Client: My target is elongation factor 1-beta from Nitrososphaerota. Its sequence: MNILVARMKILPNGPGIKASTFEPLIIDILPDGAKIRQITEEPIAFGLFTVFADVEFEDKPGALDVVEEYVNKLEQVSELETIAVSNTSTGVGE

My starting minibinder: QLSEEEFDAQARELLERLEKEGSAEIAREVLRLLEENTEEEEDDDDEEESRRRFGIKIAKKFADKMLKKLEKNQ

Modelled complex:
Amino acid sequence: MNILVARMKILPNGPGIKASTFEPLIIDILPDGAKIRQITEEPIAFGLFTVFADVEFEDKPGALDVVEEYVNKLEQVSELETIAVSNTSTGVGE
Amino acid sequence: QLSEEEFDAQARELLERLEKEGSAEIAREVLRLLEENTEEEEDDDDEEESRRRFGIKIAKKFADKMLKKLEKNQ
């Protein structure tokens, strides 16, 4: 079984929107077989945050594109960029 | 002329008020403030300044989107 984890950089659509805001929203829209591994935030300026979501999904053609599409549909998302993709086995003793 | 600290504080306050009150007047004030500061001299070798410019870009997107929403609702 091949599972990928994508780290997605999410730019919120306003101040005060942060990791705790996005976590339930993303859980509601993820396709079957995908889930959040981790979600964090980093302040930018003026009360705005960048949110980083680590989402796991099956290694299938187009799977990442589907996840990105679903997250991008959230009205709280201004921009979305996947900054890293890794295998679930890459963090274990390699 | 506003100092960097005064600008940051004012921008933060206006964005918080815009989010809380949802007023077109406040949205226009945010855009005016941010537009006045986008033509400042560049400081290309400063990571902090790049983050501030990025923040200004995002704040402008938020204010513009809010303004369009409010104008449709009158």

What is the site like?

Consultant: Binder helices 1 and 3 meet target strands and loops, including N13, G14, P15, I44, F46, L48 and E79. All structures and outcomes here are computed, with no experimental check.

Client: Binder Q1 has no steady target contact. Does Q1G improve affinity?

Consultant: No, predicted affinity is steady. Glycine makes no contact either, so the starting design remains the running best.

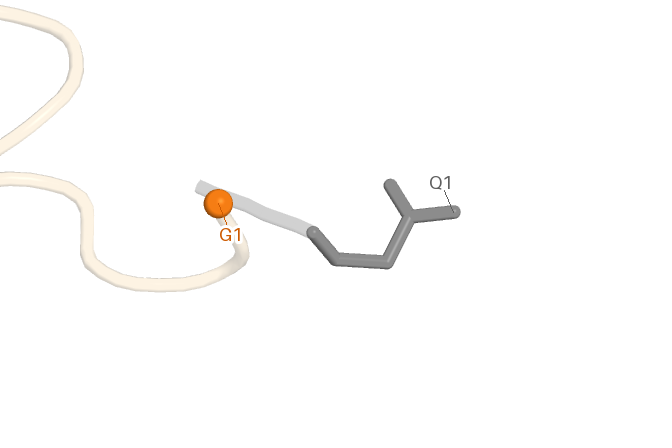
Q1G, with the old side chain gray and the new orange; target residues, blue in close-ups, are too distant to appear. Here and below, any dashes link polar atoms that lie close in one sampled model; some don't hold up in repeat predictions, and the text doesn't count them.

Client: Binder F7 rests on target F46, and E19 on target P15. Does F7L+E19M cost us binding?

Consultant: No, predicted binding holds. L7 only grazes F46, while M19 covers target G14 and P15, possibly compensating. We keep neither.

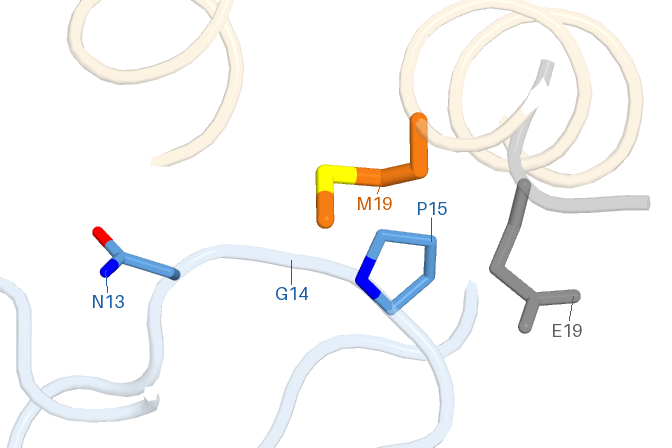
E19M beside target N13, G14 and P15.

Client: Binder F54 lies against target I44. With F54L, is the complex more or less stable?

Consultant: Much more stable in the model. L54 touches both target L11 and I44, so branched leucine probably fits these aliphatic side chains better than a flat ring. This becomes the running best.

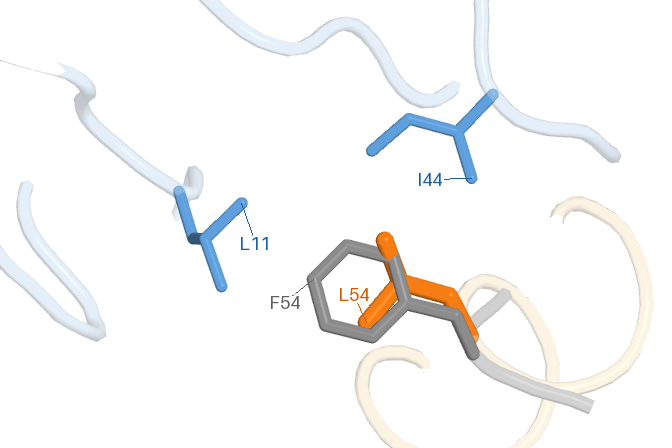
F54L beside target L11 and I44.

Client: Binder L15 contacts target F46, and K65 brushes target N13. Does L15A+K65L push affinity up or down?

Consultant: Sharply down, by prediction, with no reliable pose to interpret. Shrinking L15 may remove hydrophobic support, but either replacement could be responsible.

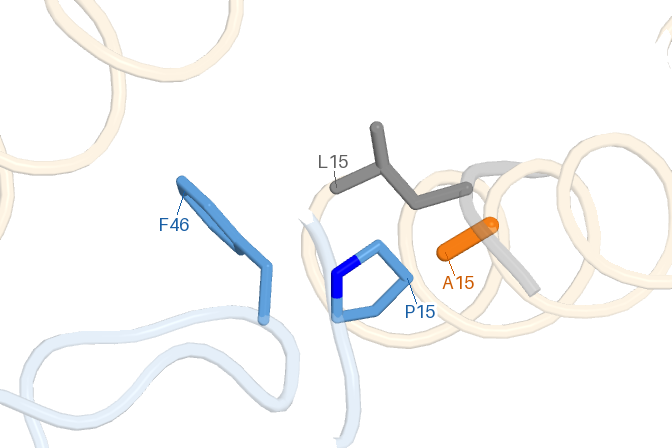
L15A overlaid on the earlier pose, with target P15 and F46.

Client: Binder R53 has no lasting contact, and I58 meets target L11 and L48. Does R53K+I58L retain, exceed or fall short of the running best's binding?

Consultant: It is predicted to retain it. K53 stays unengaged, and L58 keeps only L11. These conservative replacements seem tolerated, but aren't adopted.

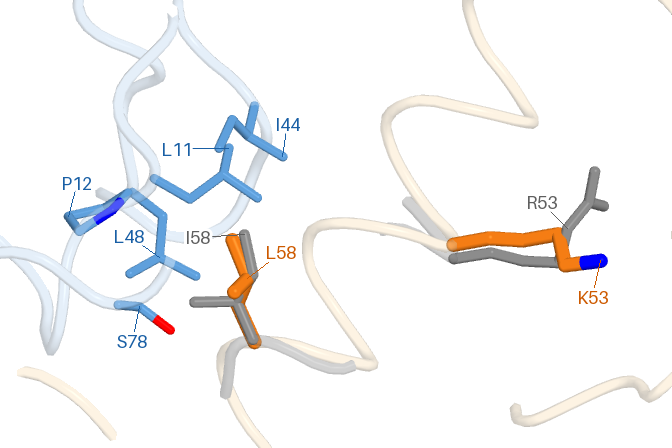
R53K+I58L, with target L11, I44 and L48.

Client: Binder A11 touches target F46, while K57 has no steady partner. Does A11I+K57R improve affinity?

Consultant: Yes, predicted affinity improves, and both carry forward. I11 offers F46 more hydrophobic surface, though binder F7 and L15 lose that contact. R57 forms a salt bridge with target E79, perhaps through its longer reach. Either could explain the gain.

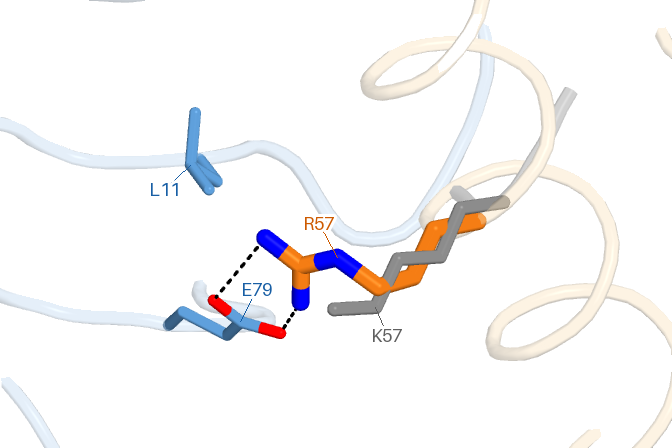
K57R beside target L11 and E79.

Client: Binder D8 sits against target F46. Does D8M cost anything?

Consultant: No, modelled binding holds. M8 also touches F46, and binder F7 and L15 regain it, yet the extra packing brings no evident benefit. D8 stays.

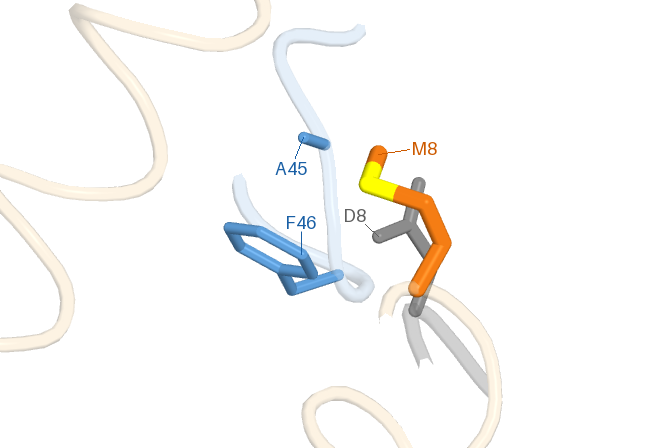
D8M beside target A45 and F46.

Client: Binder L54 contacts target L11 and I44. Would L54R make the complex more or less stable?

Consultant: Less stable, the prediction says. R54 gives up that packing and puts positive charge near target K9. Both changes probably hurt, despite a new salt bridge between binder R51 and target E42.

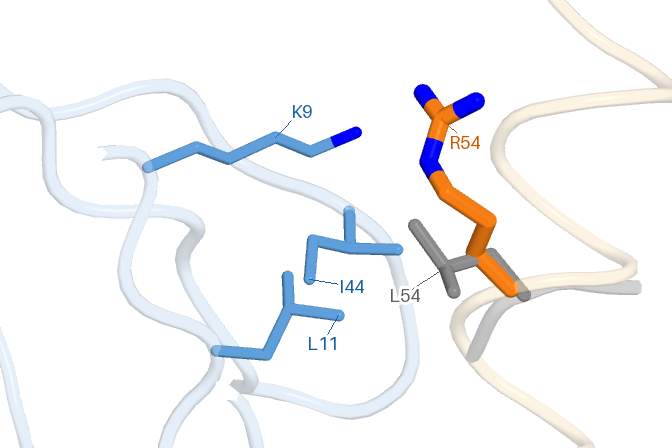
L54R beside target K9, L11 and I44.

Client: Binder I11 leans on target F46, and E19 on target P15. Which way does I11G+E19L move affinity?

Consultant: Down, as computed. L19 still meets P15, but G11 hardly reaches F46. Glycine removes packing and tends to loosen helices, making it a plausible, unproven cause.

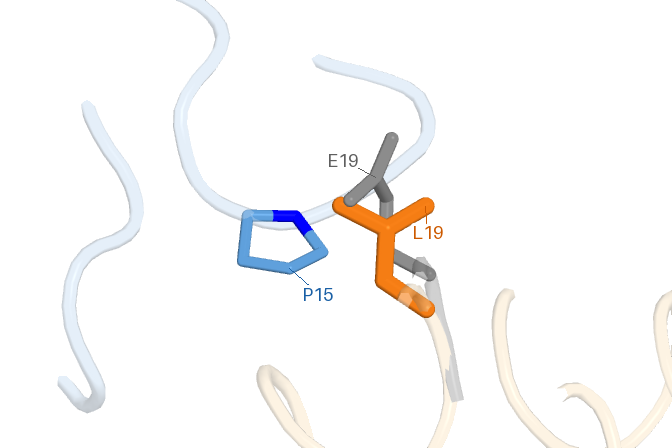
E19L beside target P15.

Client: Binder R12 touches target F46 and G47, and F62 covers target N13, G14 and P15. How does R12K+F62W compare with the running best?

Consultant: It exceeds it in predicted binding and takes its place. Both positions keep their contacts, and W62 adds a hydrogen bond to the target N13 backbone. Binder K65 also hydrogen-bonds to N13, and L15 reaches target L48. Tryptophan's broad ring and NH donor plausibly suit this loop, though K12 may contribute.

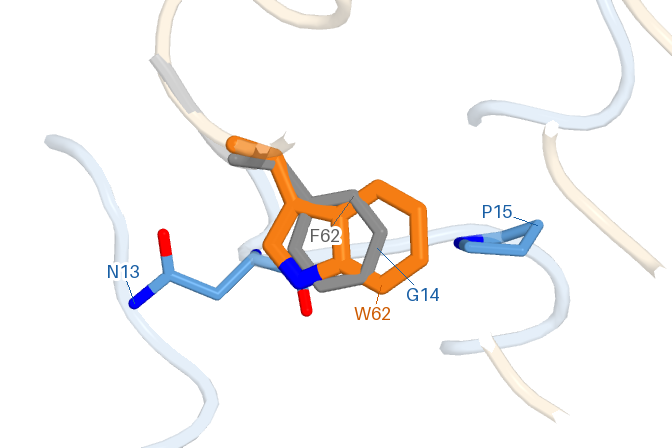
F62W beside target N13, G14 and P15.

Client: Binder E16 skims target P15, and R52 skims target A45 and F46. Does E16H+R52W improve affinity?

Consultant: No, expected affinity is steady. H16 loses contact, while W52 settles against A45 and F46. Added bulk here apparently buys little, so neither stays.

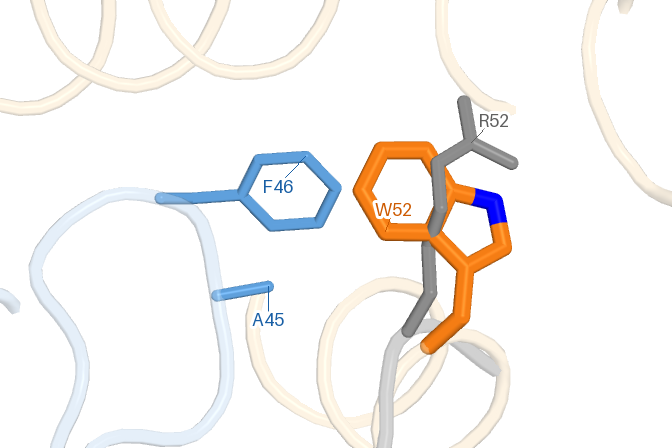
R52W beside target A45 and F46.

Client: Binder G55 lightly touches target I44, A45, F46 and L48. Does G55E cost binding?

Consultant: Yes, the predicted loss is large, and no dependable pose emerges. Glycine probably lets helix 3 approach closely, leaving no room for a charged side chain among those hydrophobic residues.

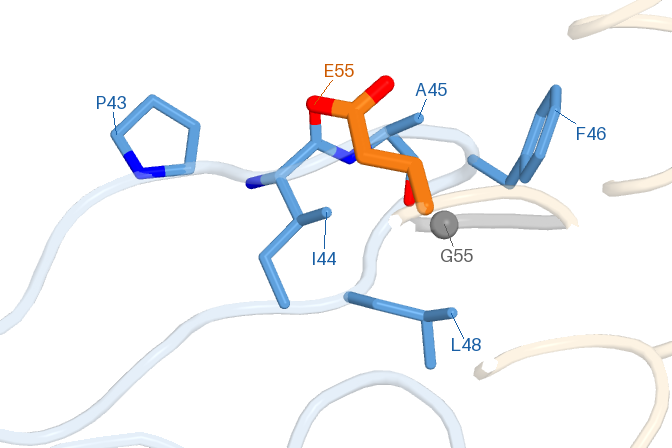
G55E overlaid on the earlier pose, with target I44, A45, F46 and L48.

Client: Binder D8 meets target F46, and R57 pairs with target E79. Is the D8N+R57I complex more or less stable?

Consultant: It is modelled as less stable. N8 keeps F46, but I57 has no steady partner. The missing salt bridge is the likelier cause, since position 8 tolerates methionine.

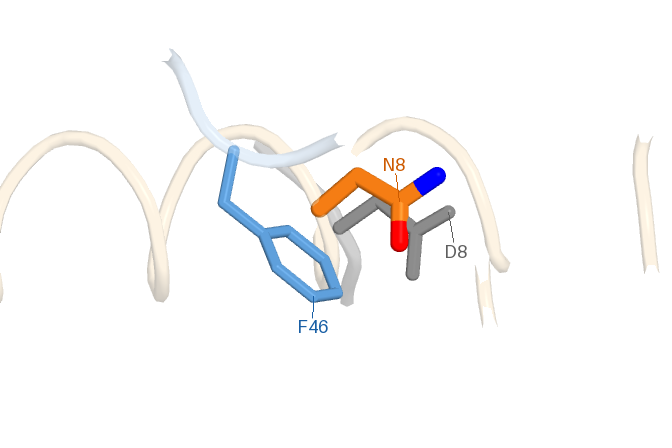
D8N beside target F46.

Client: Binder D8 contacts target F46, while W62 covers target N13 through P15 and bonds to the backbone. Does D8W+W62L send affinity up or down?

Consultant: Far down, in the prediction. W8 touches target A45 and F46, but L62 keeps only N13, without the hydrogen bond. Uncovering that loop probably hurts, although W8 may too.

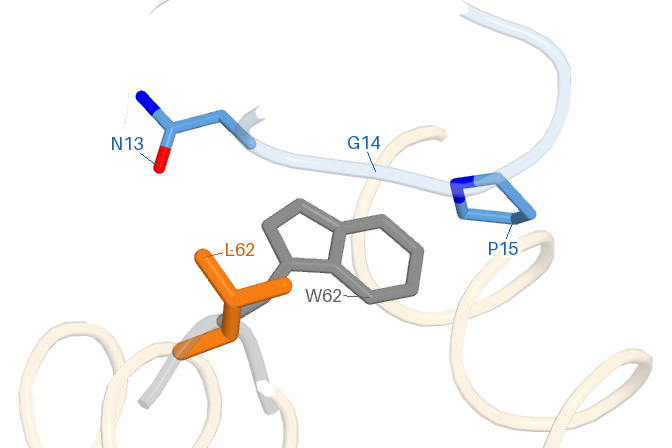
W62L beside target N13, G14 and P15.

Client: Binder E19 rests on target P15, and I58 on target L11 and L48. Does E19A+I58L retain, exceed or fall short of the running best's binding?

Consultant: It retains it, as modelled, without displacing it. A19 still touches P15, and L58 again keeps only L11. Position 19 seems not to need its charge.

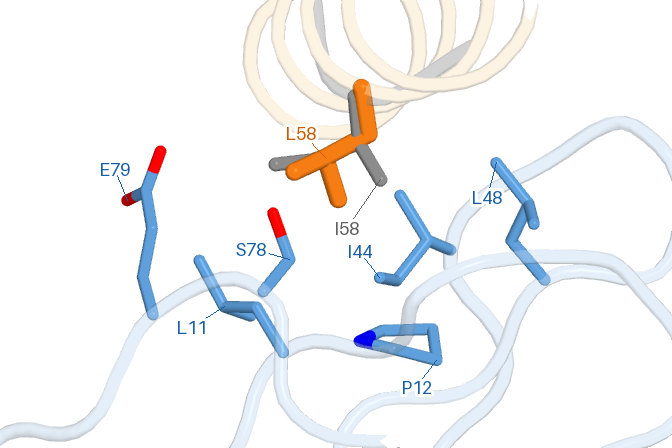
I58L near target L11, I44 and L48.

Client: Binder E19 touches target P15, and R57 bridges to target E79. Does E19L+R57E improve affinity?

Consultant: No, predicted affinity drops. L19 keeps P15, but E57 has no partner, and binder K65 loses its hydrogen bond. Swapping E79's positive partner for a negative one likely hurts, though E19L also appears in an earlier weaker design.

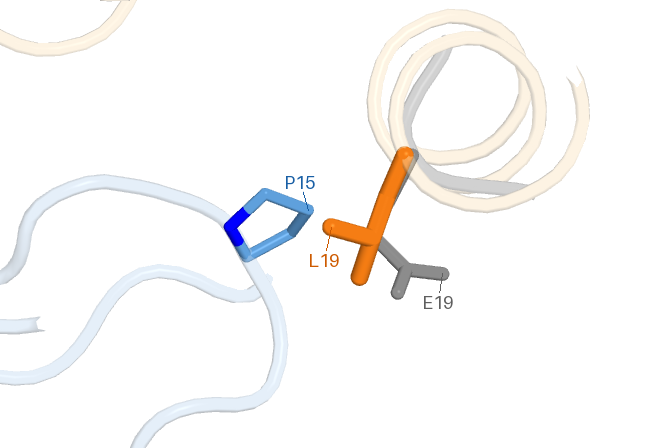
E19L against target P15.

Client: Binder L54 meets target L11 and I44, and I58 meets target L11 and L48. Does L54G+I58Q cost us anything?

Consultant: Yes, a great deal of predicted binding. G54 loses contact, and Q58 keeps its neighbours but is polar. Binder R57's salt bridge and K65's hydrogen bond also disappear. This hydrophobic pair may position helix 3 for those interactions.

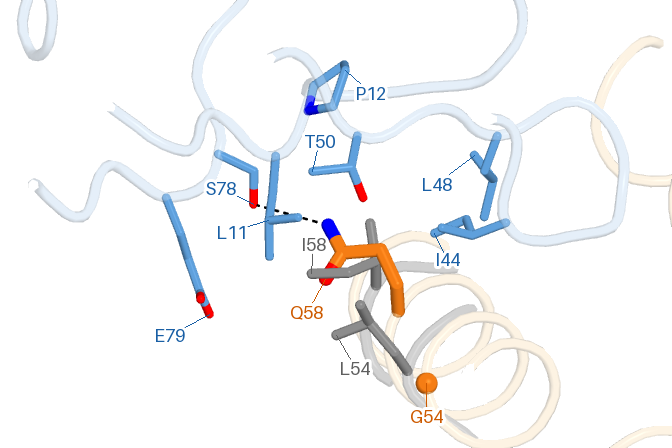
L54G+I58Q near target L11, I44 and L48.

Client: Binder K20 makes no steady target contact. Does K20R leave the complex more or less stable?

Consultant: About equally stable, by computation. R20 keeps the charge and is equally unengaged, so K20 stays.

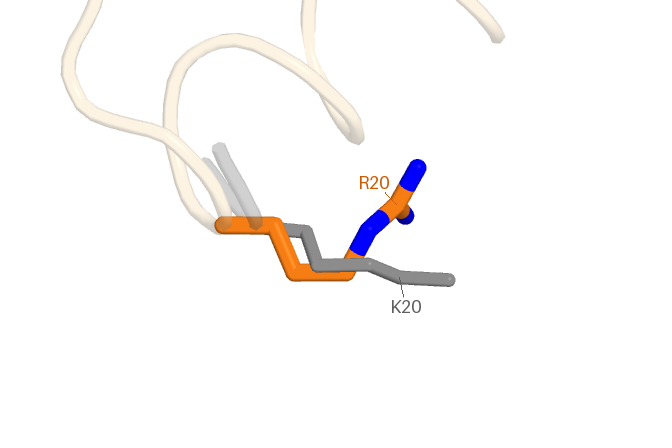
K20R, with no target residue near enough to draw.

Client: Binder D8 touches target F46, and K65 hydrogen-bonds to target N13. Does D8W+K65Q push affinity up or down?

Consultant: The prediction is down. W8 keeps F46, but Q65 only brushes N13, and binder K12 and L15 slip off target G47 and L48, respectively. Either the lost hydrogen bond or tryptophan's bulk could be responsible.

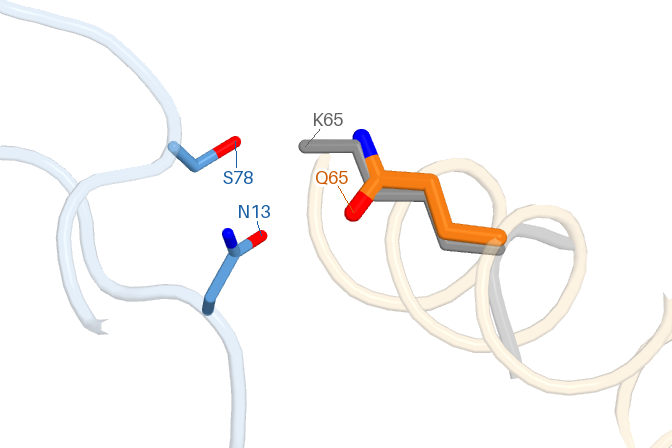
K65Q beside target N13 and S78.

Client: Which design is best overall?

Consultant: The one carrying A11I+R12K+F54L+K57R+F62W, with a confidently modelled interface and far better predicted binding than the start. Its sequence: QLSEEEFDAQIKELLERLEKEGSAEIAREVLRLLEENTEEEEDDDDEEESRRRLGIRIAKKWADKMLKKLEKNQ

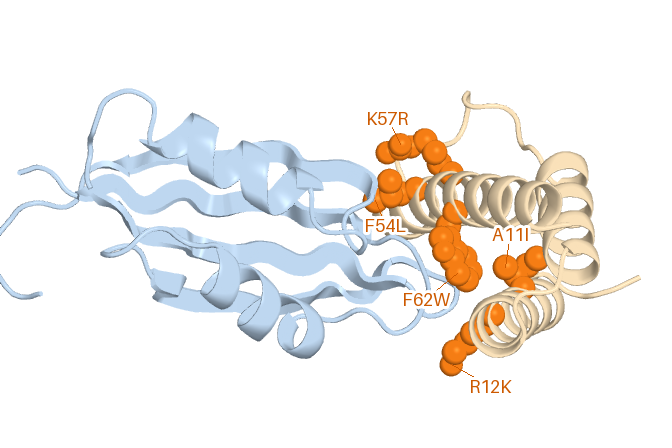
The final complex, with the target pale blue, the binder pale orange and the replaced side chains as orange spheres.

Client: What does this target want from a binder?

Consultant: The predictions favor a close hydrophobic fit on helix 3: leucine at binder position 54 against target L11 and I44, glycine at 55, and isoleucine or leucine at 58. Around target F46, G47 and L48, they favor keeping binder I11, K12, L15 and I56 in contact.

They also favor positive binder residues R57 and K61 facing target E79, with W62 and K65 supplying hydrogen bonds to target N13 and the tryptophan covering its loop. Support for I11, K12, L15, R57, W62 and K65 comes from paired replacements, and I56 and K61 are never varied.

The clearest things to avoid are arginine at binder position 54, near target K9, and glutamate at 55. Paired replacements also argue against glycine at 11 or 54, tryptophan at 8, and losing the positive charge at 57 or the ring at 62.